The target is a PIN domain-containing protein from Bacteroidota.

Target sequence: MGKSYLIDTNVFTKYIQGELSEKGDELLDNIFNTFSCKISVITRIELLSWNTNPTTLSLIEEFINISEEFGLTEDVIGKTSEIRRNLKVRLPDAVIAATAFVNDLILISDNDSDFGKIPSLRYINPTKLK

Starting binder sequence: QSKEEMFKDILVNMGHLMWVISFKGAREGKSTEEILAEQEEVAKESAREVEEKGLTQFRDEFYRFYFDLRDRLKKILDAR

The two are predicted to dock like this:
């Protein structure tokens, strides 16, 4: 029973900028080393929209190229709509949460305010590790 | 989990590790040679996993993936 993770944009950018704590960095290193880590099409869009230097952008493009990516399947769309009917969650975050839910992924994010209130969402915030 | 799925997981994990080594090595000022050597060690471990899990029918695809990714990451690092 292998764990699979879905990483959101903010945590990924903090990871590559060296802005996580030592414990948070170790968690991400371990996830990449030991488990399957995937992205949403939303994360691809947000990462490619990031204004950064050419070397970092080229590395981000390879990260995306390597990664398994989940798009807007009917199940994701349905779950996104359900989340949005019941909770005030911005559309990109609702898509990310729905993606993690329907694909049985553990979401890695620092957005406690949106993701902490979604029922049954498996969620880890690495910025709160000591 | 099918053999195809197990093999895909090995490739993706190896690819992500090679990527992390490239990114962190570049940030730390490591030479391309140092970075490639670390990636080769990851590839050796991943290759052992392919053998141990009985995935040897995918061996040629494994090395193609590794060398292709290594060469693309090397090109990015050399452009620093």
């Amino acid at each position: 029973m292998g764990k699979s993770y879905l990483i959101d944009t903010n945590v990924f950018t903090k990871y590559i900028q060296g802005e996580l704590s030592e414990k948070g960095d170790e968690l991400l290193d371990n996830i990449f080393n030991t488990f399957s880590c995937k992205i949403s099409v939303i994360t691809r869009i947000e990462l490619l929209s990031w204004n950064t230097n050419p070397t970092t952008l080229s590395l981000i493009e390879e990260f995306i190229n390597i990664s398994e990516e989940f798009g807007l399947t009917e199940d994701v769309i349905g779950k996104t709509s359900e989340i949005r009917r019941n909770l005030k969650v911005r559309l990109p975050d609702a898509v990310i949460a729905a993606t993690a839910f329907v694909n049985d992924l553990i979401l890695i994010s620092d957005n406690d305010s949106d993701f902490g209130k979604i029922p049954s969402l498996r969620y880890i915030n690495p910025t709160k590790l000591k | 989990q099918s053999k195809e799925e197990m093999f895909k997981d090995i490739l993706v994990n190896m690819g992500h590790l090679m990527w992390v080594i490239s990114f962190k090595g570049a940030r730390e000022g490591k030479s391309t040679e140092e970075i490639l050597a670390e990636q080769e060690e990851v590839a050796k471990e991943s290759a052992r996993e392919v053998e141990e899990k009985g995935l040897t029918q995918f061996r040629d695809e494994f090395y193609r993936f590794y060398f292709d990714l290594r060469d693309r990451l090397k090109k990015i690092l050399d452009a620093r």

All structures and binding outcomes described here are computed predictions, with no measured affinities behind them.

R72Y, in the binder's third helix, gave a large predicted loss against the starting design, which remained the parent. R72 had rested against target E62 and formed a salt bridge with it. Tyrosine replaced that flexible, charged side chain with a rigid, neutral ring that may have fitted poorly. The variant could not be placed reliably on the target, so no specific contact could be blamed.

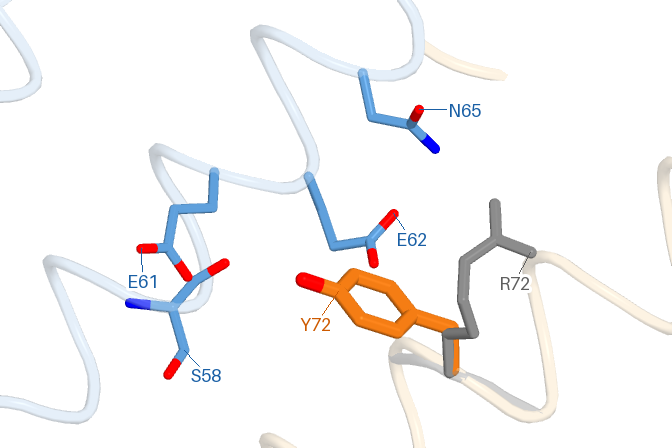
R72Y laid onto the parent's pose, with the old side chain gray, the new one orange, and target S58, E61, E62 and N65 blue. Each close-up shows one of several predicted models, with close polar atoms joined by dashes; the text follows the consensus of the predictions, so the two can differ.

W19K, in the binder's first helix, also produced a large predicted loss. W19 had lain against target F12, I16, L59, E62, F63 and I66 and donated a hydrogen bond to the backbone of L59. The lysine variant had no dependable binding geometry. A likely reason was the cost of burying a charge in this mostly nonpolar patch.

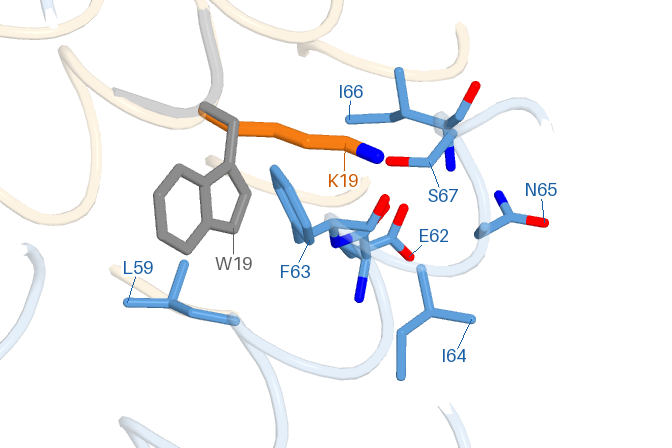
W19K laid onto the parent's pose, near target L59, E62, F63 and I66.

L17R, in the first helix, brought a large predicted gain and became the new parent. Leucine had touched target F32 and N33, whereas arginine touched only N33, so the contacts alone did not explain the improvement. A long side chain with a polar tip may have suited the neighborhood of that asparagine better than a purely hydrophobic one.

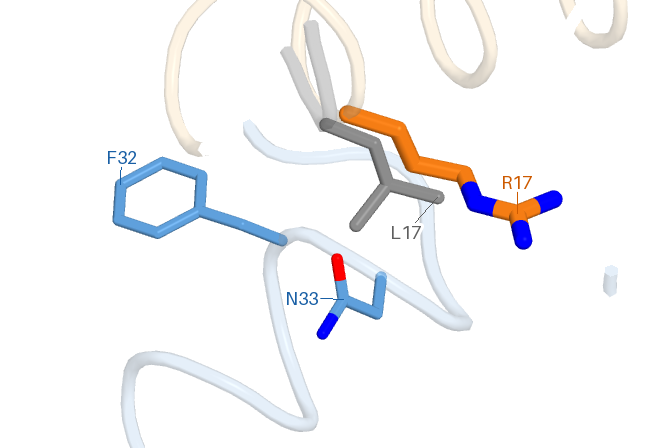
L17R beside target F32 and N33.

With H16G, one residue earlier, came a large predicted loss. The histidine had fitted against target F32, C37, F63, I66 and S67, with a hydrogen bond to S67. Glycine only grazed F32 and I66, and a new contact between binder V12 and target S36 did not compensate. Removing the side chain probably left a gap, and glycine may also have loosened the helix.

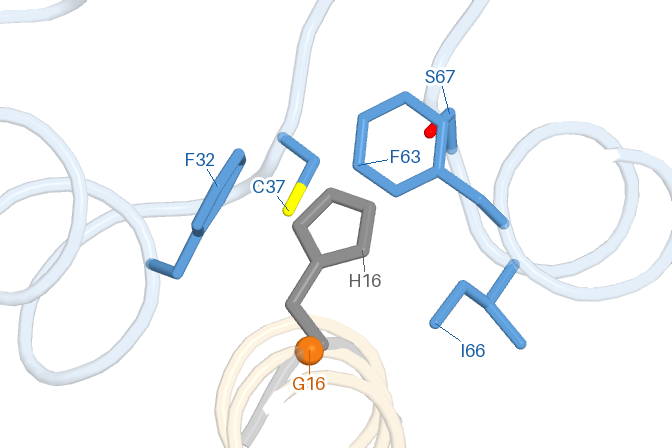
H16G with target F32, C37, F63, I66 and S67.

L73R, in the third helix, led to a large predicted loss. Leucine had leaned on target E62, and arginine formed a salt bridge with it instead. Elsewhere, binder H16, W19 and L69 lost their respective contacts with target S67, L59 and I66. Accommodating the arginine seemed to disturb the surrounding fit, at a cost greater than the new charge pair could repay.

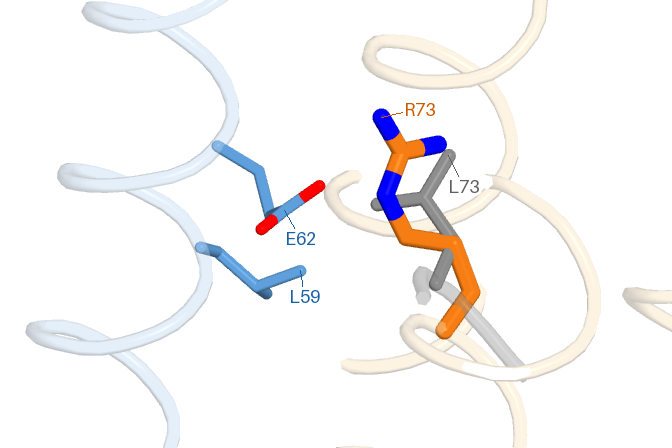
L73R beside target L59 and E62.

F23W, in the first helix, left predicted binding about the same and was not kept. Phenylalanine had contacted target I16. Tryptophan retained that contact, added a hydrogen bond to the I16 backbone and reached target T56 and L59. There appeared to be room for a larger ring, but the extra contacts brought no clear benefit.

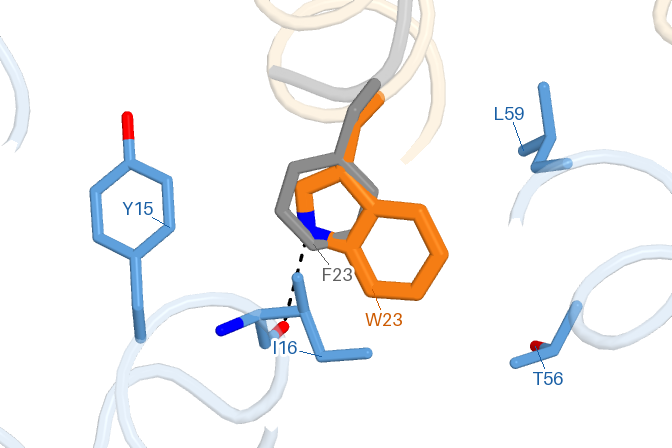
F23W with target Y15, I16, T56 and L59.

D9L, earlier in the same helix, made no appreciable difference to the prediction, and the parent kept D9. Aspartate had touched target M1, while leucine only brushed M1 and S36. Indifference to so different a side chain suggested a peripheral position.

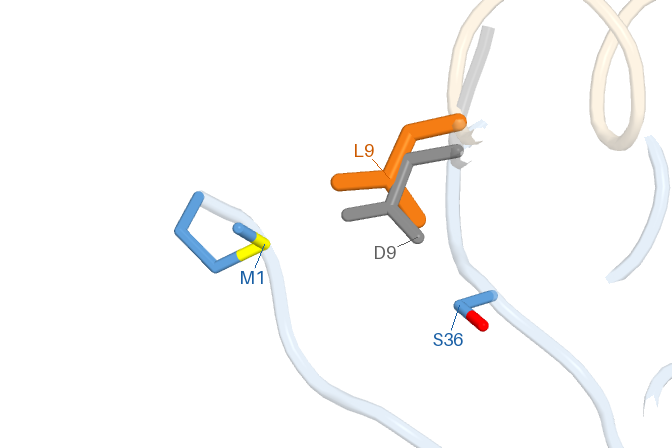
D9L near target M1 and S36.

F23I was predicted to bind about as well as the parent, which stayed in place. Isoleucine met target I16 and L59. Binder R27 gained contacts with target Y15 and G18, while binder H16 and W19 drew away from target S67 and E62, respectively. A branched hydrophobic side chain could apparently stand in for the aromatic ring.

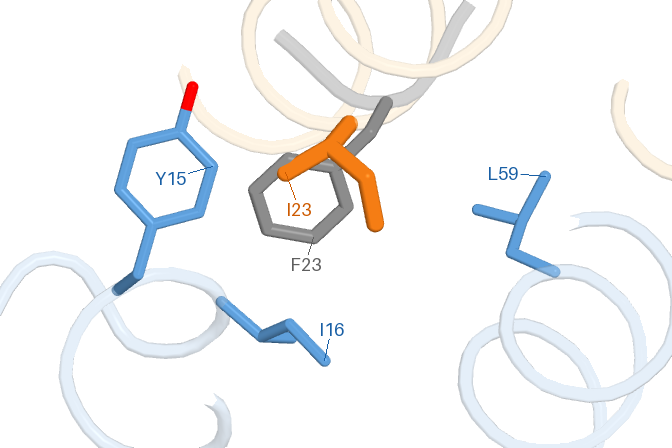
F23I with target Y15, I16 and L59.

R27Y, farther along the first helix, caused a large predicted loss. Arginine had donated a hydrogen bond to the backbone of target I16. Tyrosine found no lasting partner, and the salt bridge from binder K24 to target D25 disappeared too. The reach and hydrogen-bonding tip of arginine probably helped secure this end of the helix.

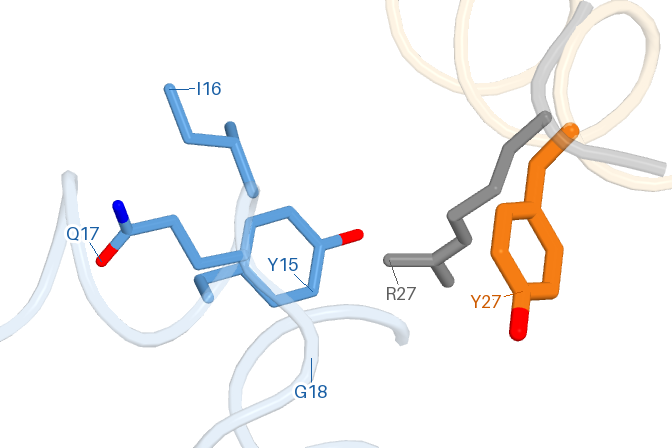
R27Y near target Y15, I16, Q17 and G18.

R72T yielded neither a predicted gain nor a loss and was not carried forward. Threonine still touched target E62 but could not form the salt bridge. That charge pair therefore appeared dispensable, at least in this parent, and the earlier loss with tyrosine more likely reflected the ring's bulk or shape than the missing charge.

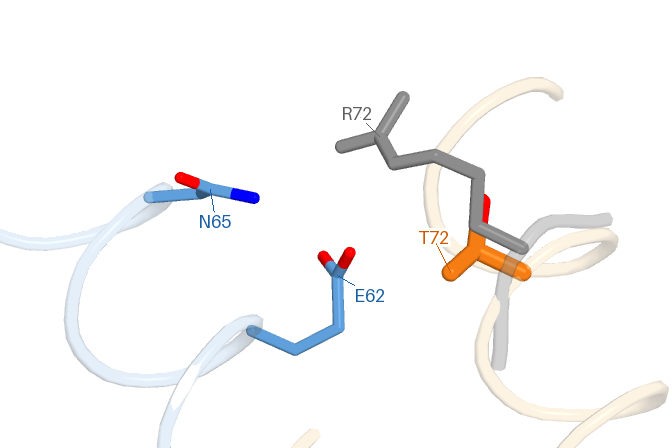
R72T beside target E62 and N65.

H16Q delivered a predicted gain and joined L17R in the parent. Glutamine preserved the contacts with target F32 and F63 and the hydrogen bond to S67. It gave up target I66 but touched S36 and formed a new hydrogen bond to the backbone of C37. Its flexible amide, able to both donate and accept hydrogen bonds, plausibly matched the polar groups of these target loops better than histidine had.

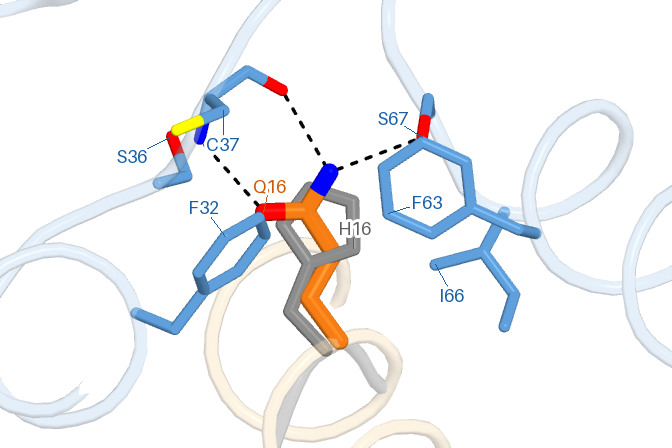
H16Q with target F32, S36, C37, F63, I66 and S67.

K24Y, in the first helix, resulted in a predicted loss against this new parent. Lysine had lain along target Y15 and formed salt bridges with D25 and D29. Tyrosine stayed against Y15 and hydrogen-bonded to its backbone, but both salt bridges were gone. New polar contacts from binder D9 to target S36 and K38 did not make up the difference, suggesting that the two target aspartates favored a positive partner.

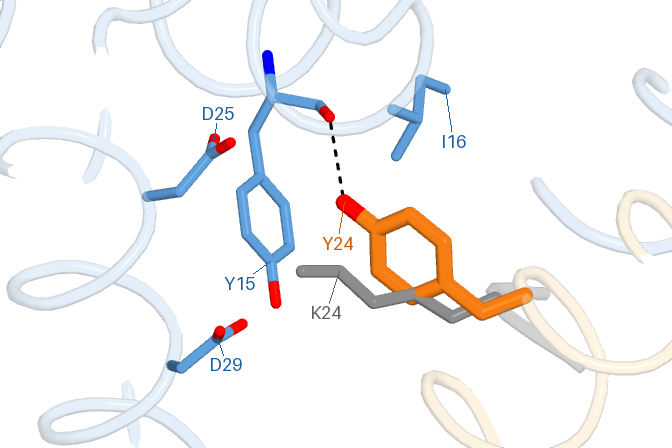
K24Y with target Y15, I16, D25 and D29.

After N13G, in the first helix, predicted binding was essentially unchanged, and the parent retained N13. Asparagine had touched target F35 and hydrogen-bonded to its backbone, whereas glycine made only glancing contact with F35 and S36. The hydrogen bond may have been worth little because water could readily replace it.

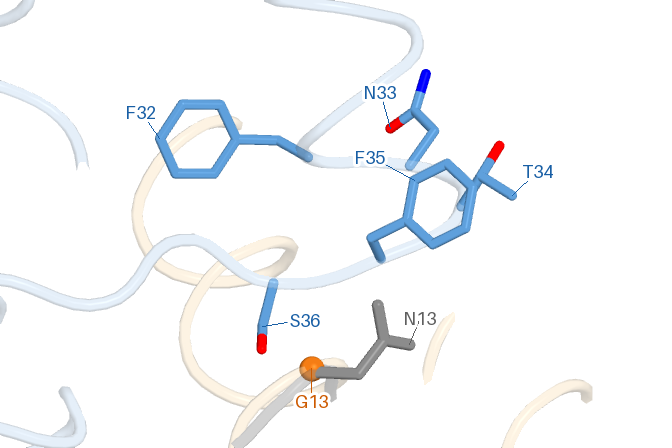
N13G alongside target F32, N33, T34, F35 and S36.

F23H registered a predicted loss. In the current parent, F23 contacted target I16, T56 and L59. Histidine kept I16 but exchanged the other two for target Y15, with a hydrogen bond to its backbone. Binder N13 also lost its bond to target F35, and binder Q16 shifted away from target F32 and S36. Since tryptophan and isoleucine had been tolerated, the greater polarity of histidine was a likelier cause than its size.

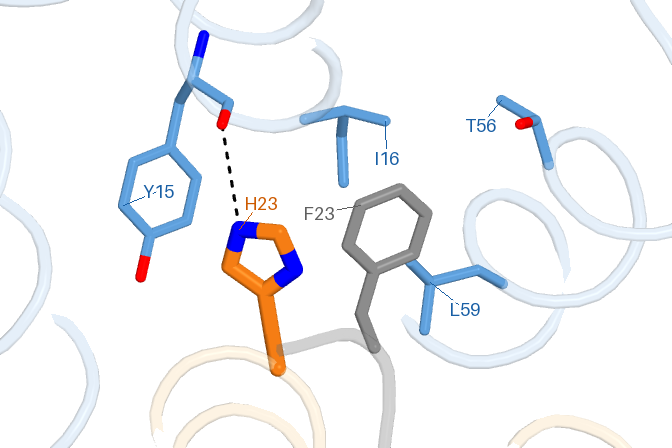
F23H with target Y15, I16, T56 and L59.

For R27I, the outcome was a large predicted loss. The isoleucine side chain could not replace the hydrogen bond to the backbone of target I16 and made no persistent contact of its own. Binder F23 also parted from target L59. With both an aromatic and an aliphatic replacement faring poorly, this position seemed to need a long, flexible hydrogen-bond donor.

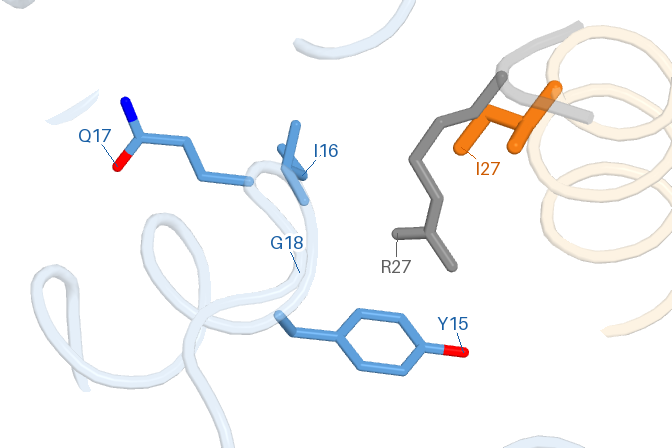
R27I near target Y15, I16, Q17 and G18.

W19V produced a predicted gain and was added to the parent. Valine held on to target L59, E62 and F63 but gave up F12, I16, I60, I66 and the hydrogen bond to L59. Meanwhile, binder N13 gained a hydrogen bond to the backbone of target N33, binder R17 reached target F32, and binder S22 met target L59. The smaller side chain may have let the helix settle more favorably while keeping the patch nonpolar, as lysine had not.

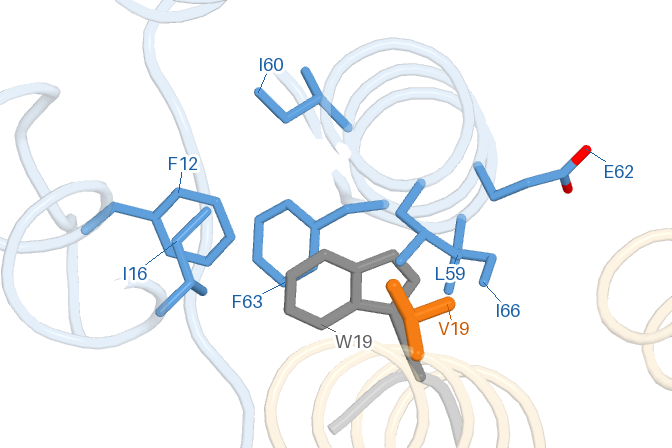
W19V with target F12, I16, L59, I60, E62, F63 and I66.

I76V, in the third helix, was neutral in the prediction and was not adopted. Valine touched the same target residues as isoleucine, namely T55, S58 and L59. The additional carbon of isoleucine apparently contributed little.

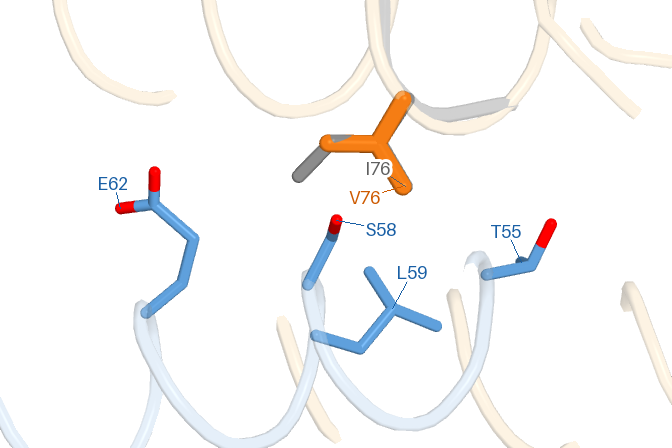
I76V beside target T55, S58, L59 and E62.

V19L came out level with the parent in predicted binding, so valine stayed. Leucine added target I66 to the contacts with L59, E62 and F63. Binder Q16 also gained I66 while binder L69 lost it, and binder F23 traded target T56 for F63. The slightly larger side chain seemed to redistribute contacts without improving the overall fit.

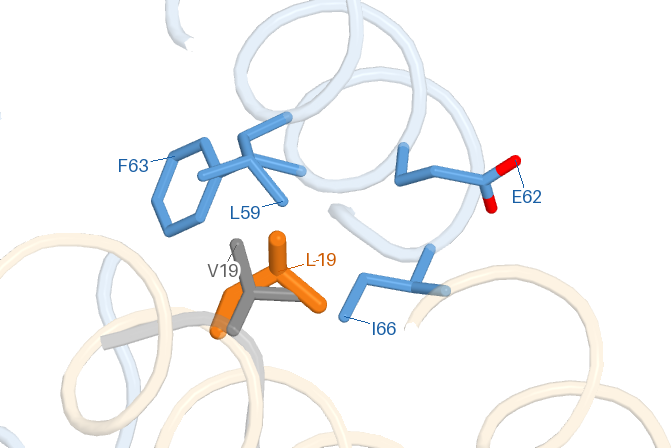
V19L with target L59, E62, F63 and I66.

The best design overall combined H16Q, L17R and W19V. It showed a large predicted gain over the starting binder, and its interface was modelled with confidence.

Final binder sequence: QSKEEMFKDILVNMGQRMVVISFKGAREGKSTEEILAEQEEVAKESAREVEEKGLTQFRDEFYRFYFDLRDRLKKILDAR

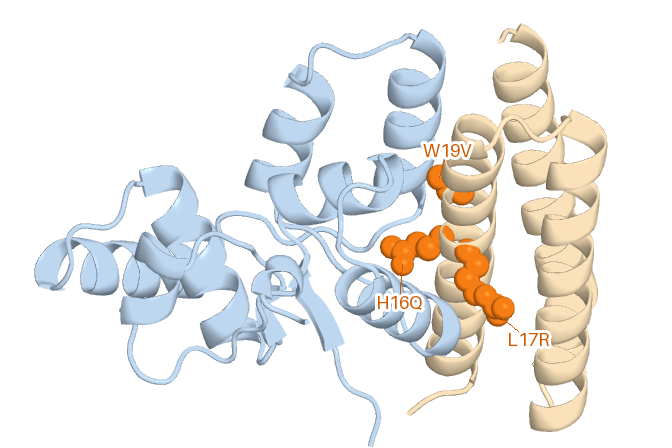
The final complex, with the target pale blue, the binder pale orange, and the side chains from H16Q, L17R and W19V as orange spheres.

The predictions favored a binder whose first helix carried most of the interface, with a nonpolar center flanked by polar side chains. At binder position 19, facing target L59 and F63, valine did better than tryptophan, and leucine matched valine. Position 23, against target I16, accepted hydrophobic side chains of several sizes. On one side of this center, the preferred binder residues were glutamine at 16, bonding to target C37 and S67, and arginine at 17, beside target N33. On the other, they were lysine at 24, paired with target D25 and D29, and arginine at 27, reaching the backbone of target I16. In the binder's third helix, leucine was preferred to arginine at 73, while threonine at 72 and valine at 76 were tolerated. Binder positions 9 and 13 were indifferent to the one edit tried at each.

The predictions argued against lysine at binder position 19, histidine at 23, glycine at 16, tyrosine at 72, and trading the basic residues at 24 and 27 for the uncharged ones tried. They also gave no reason to add bulk or an isolated polar bond for its own sake, since a new contact appeared to help only when the rest of the interface stayed well seated.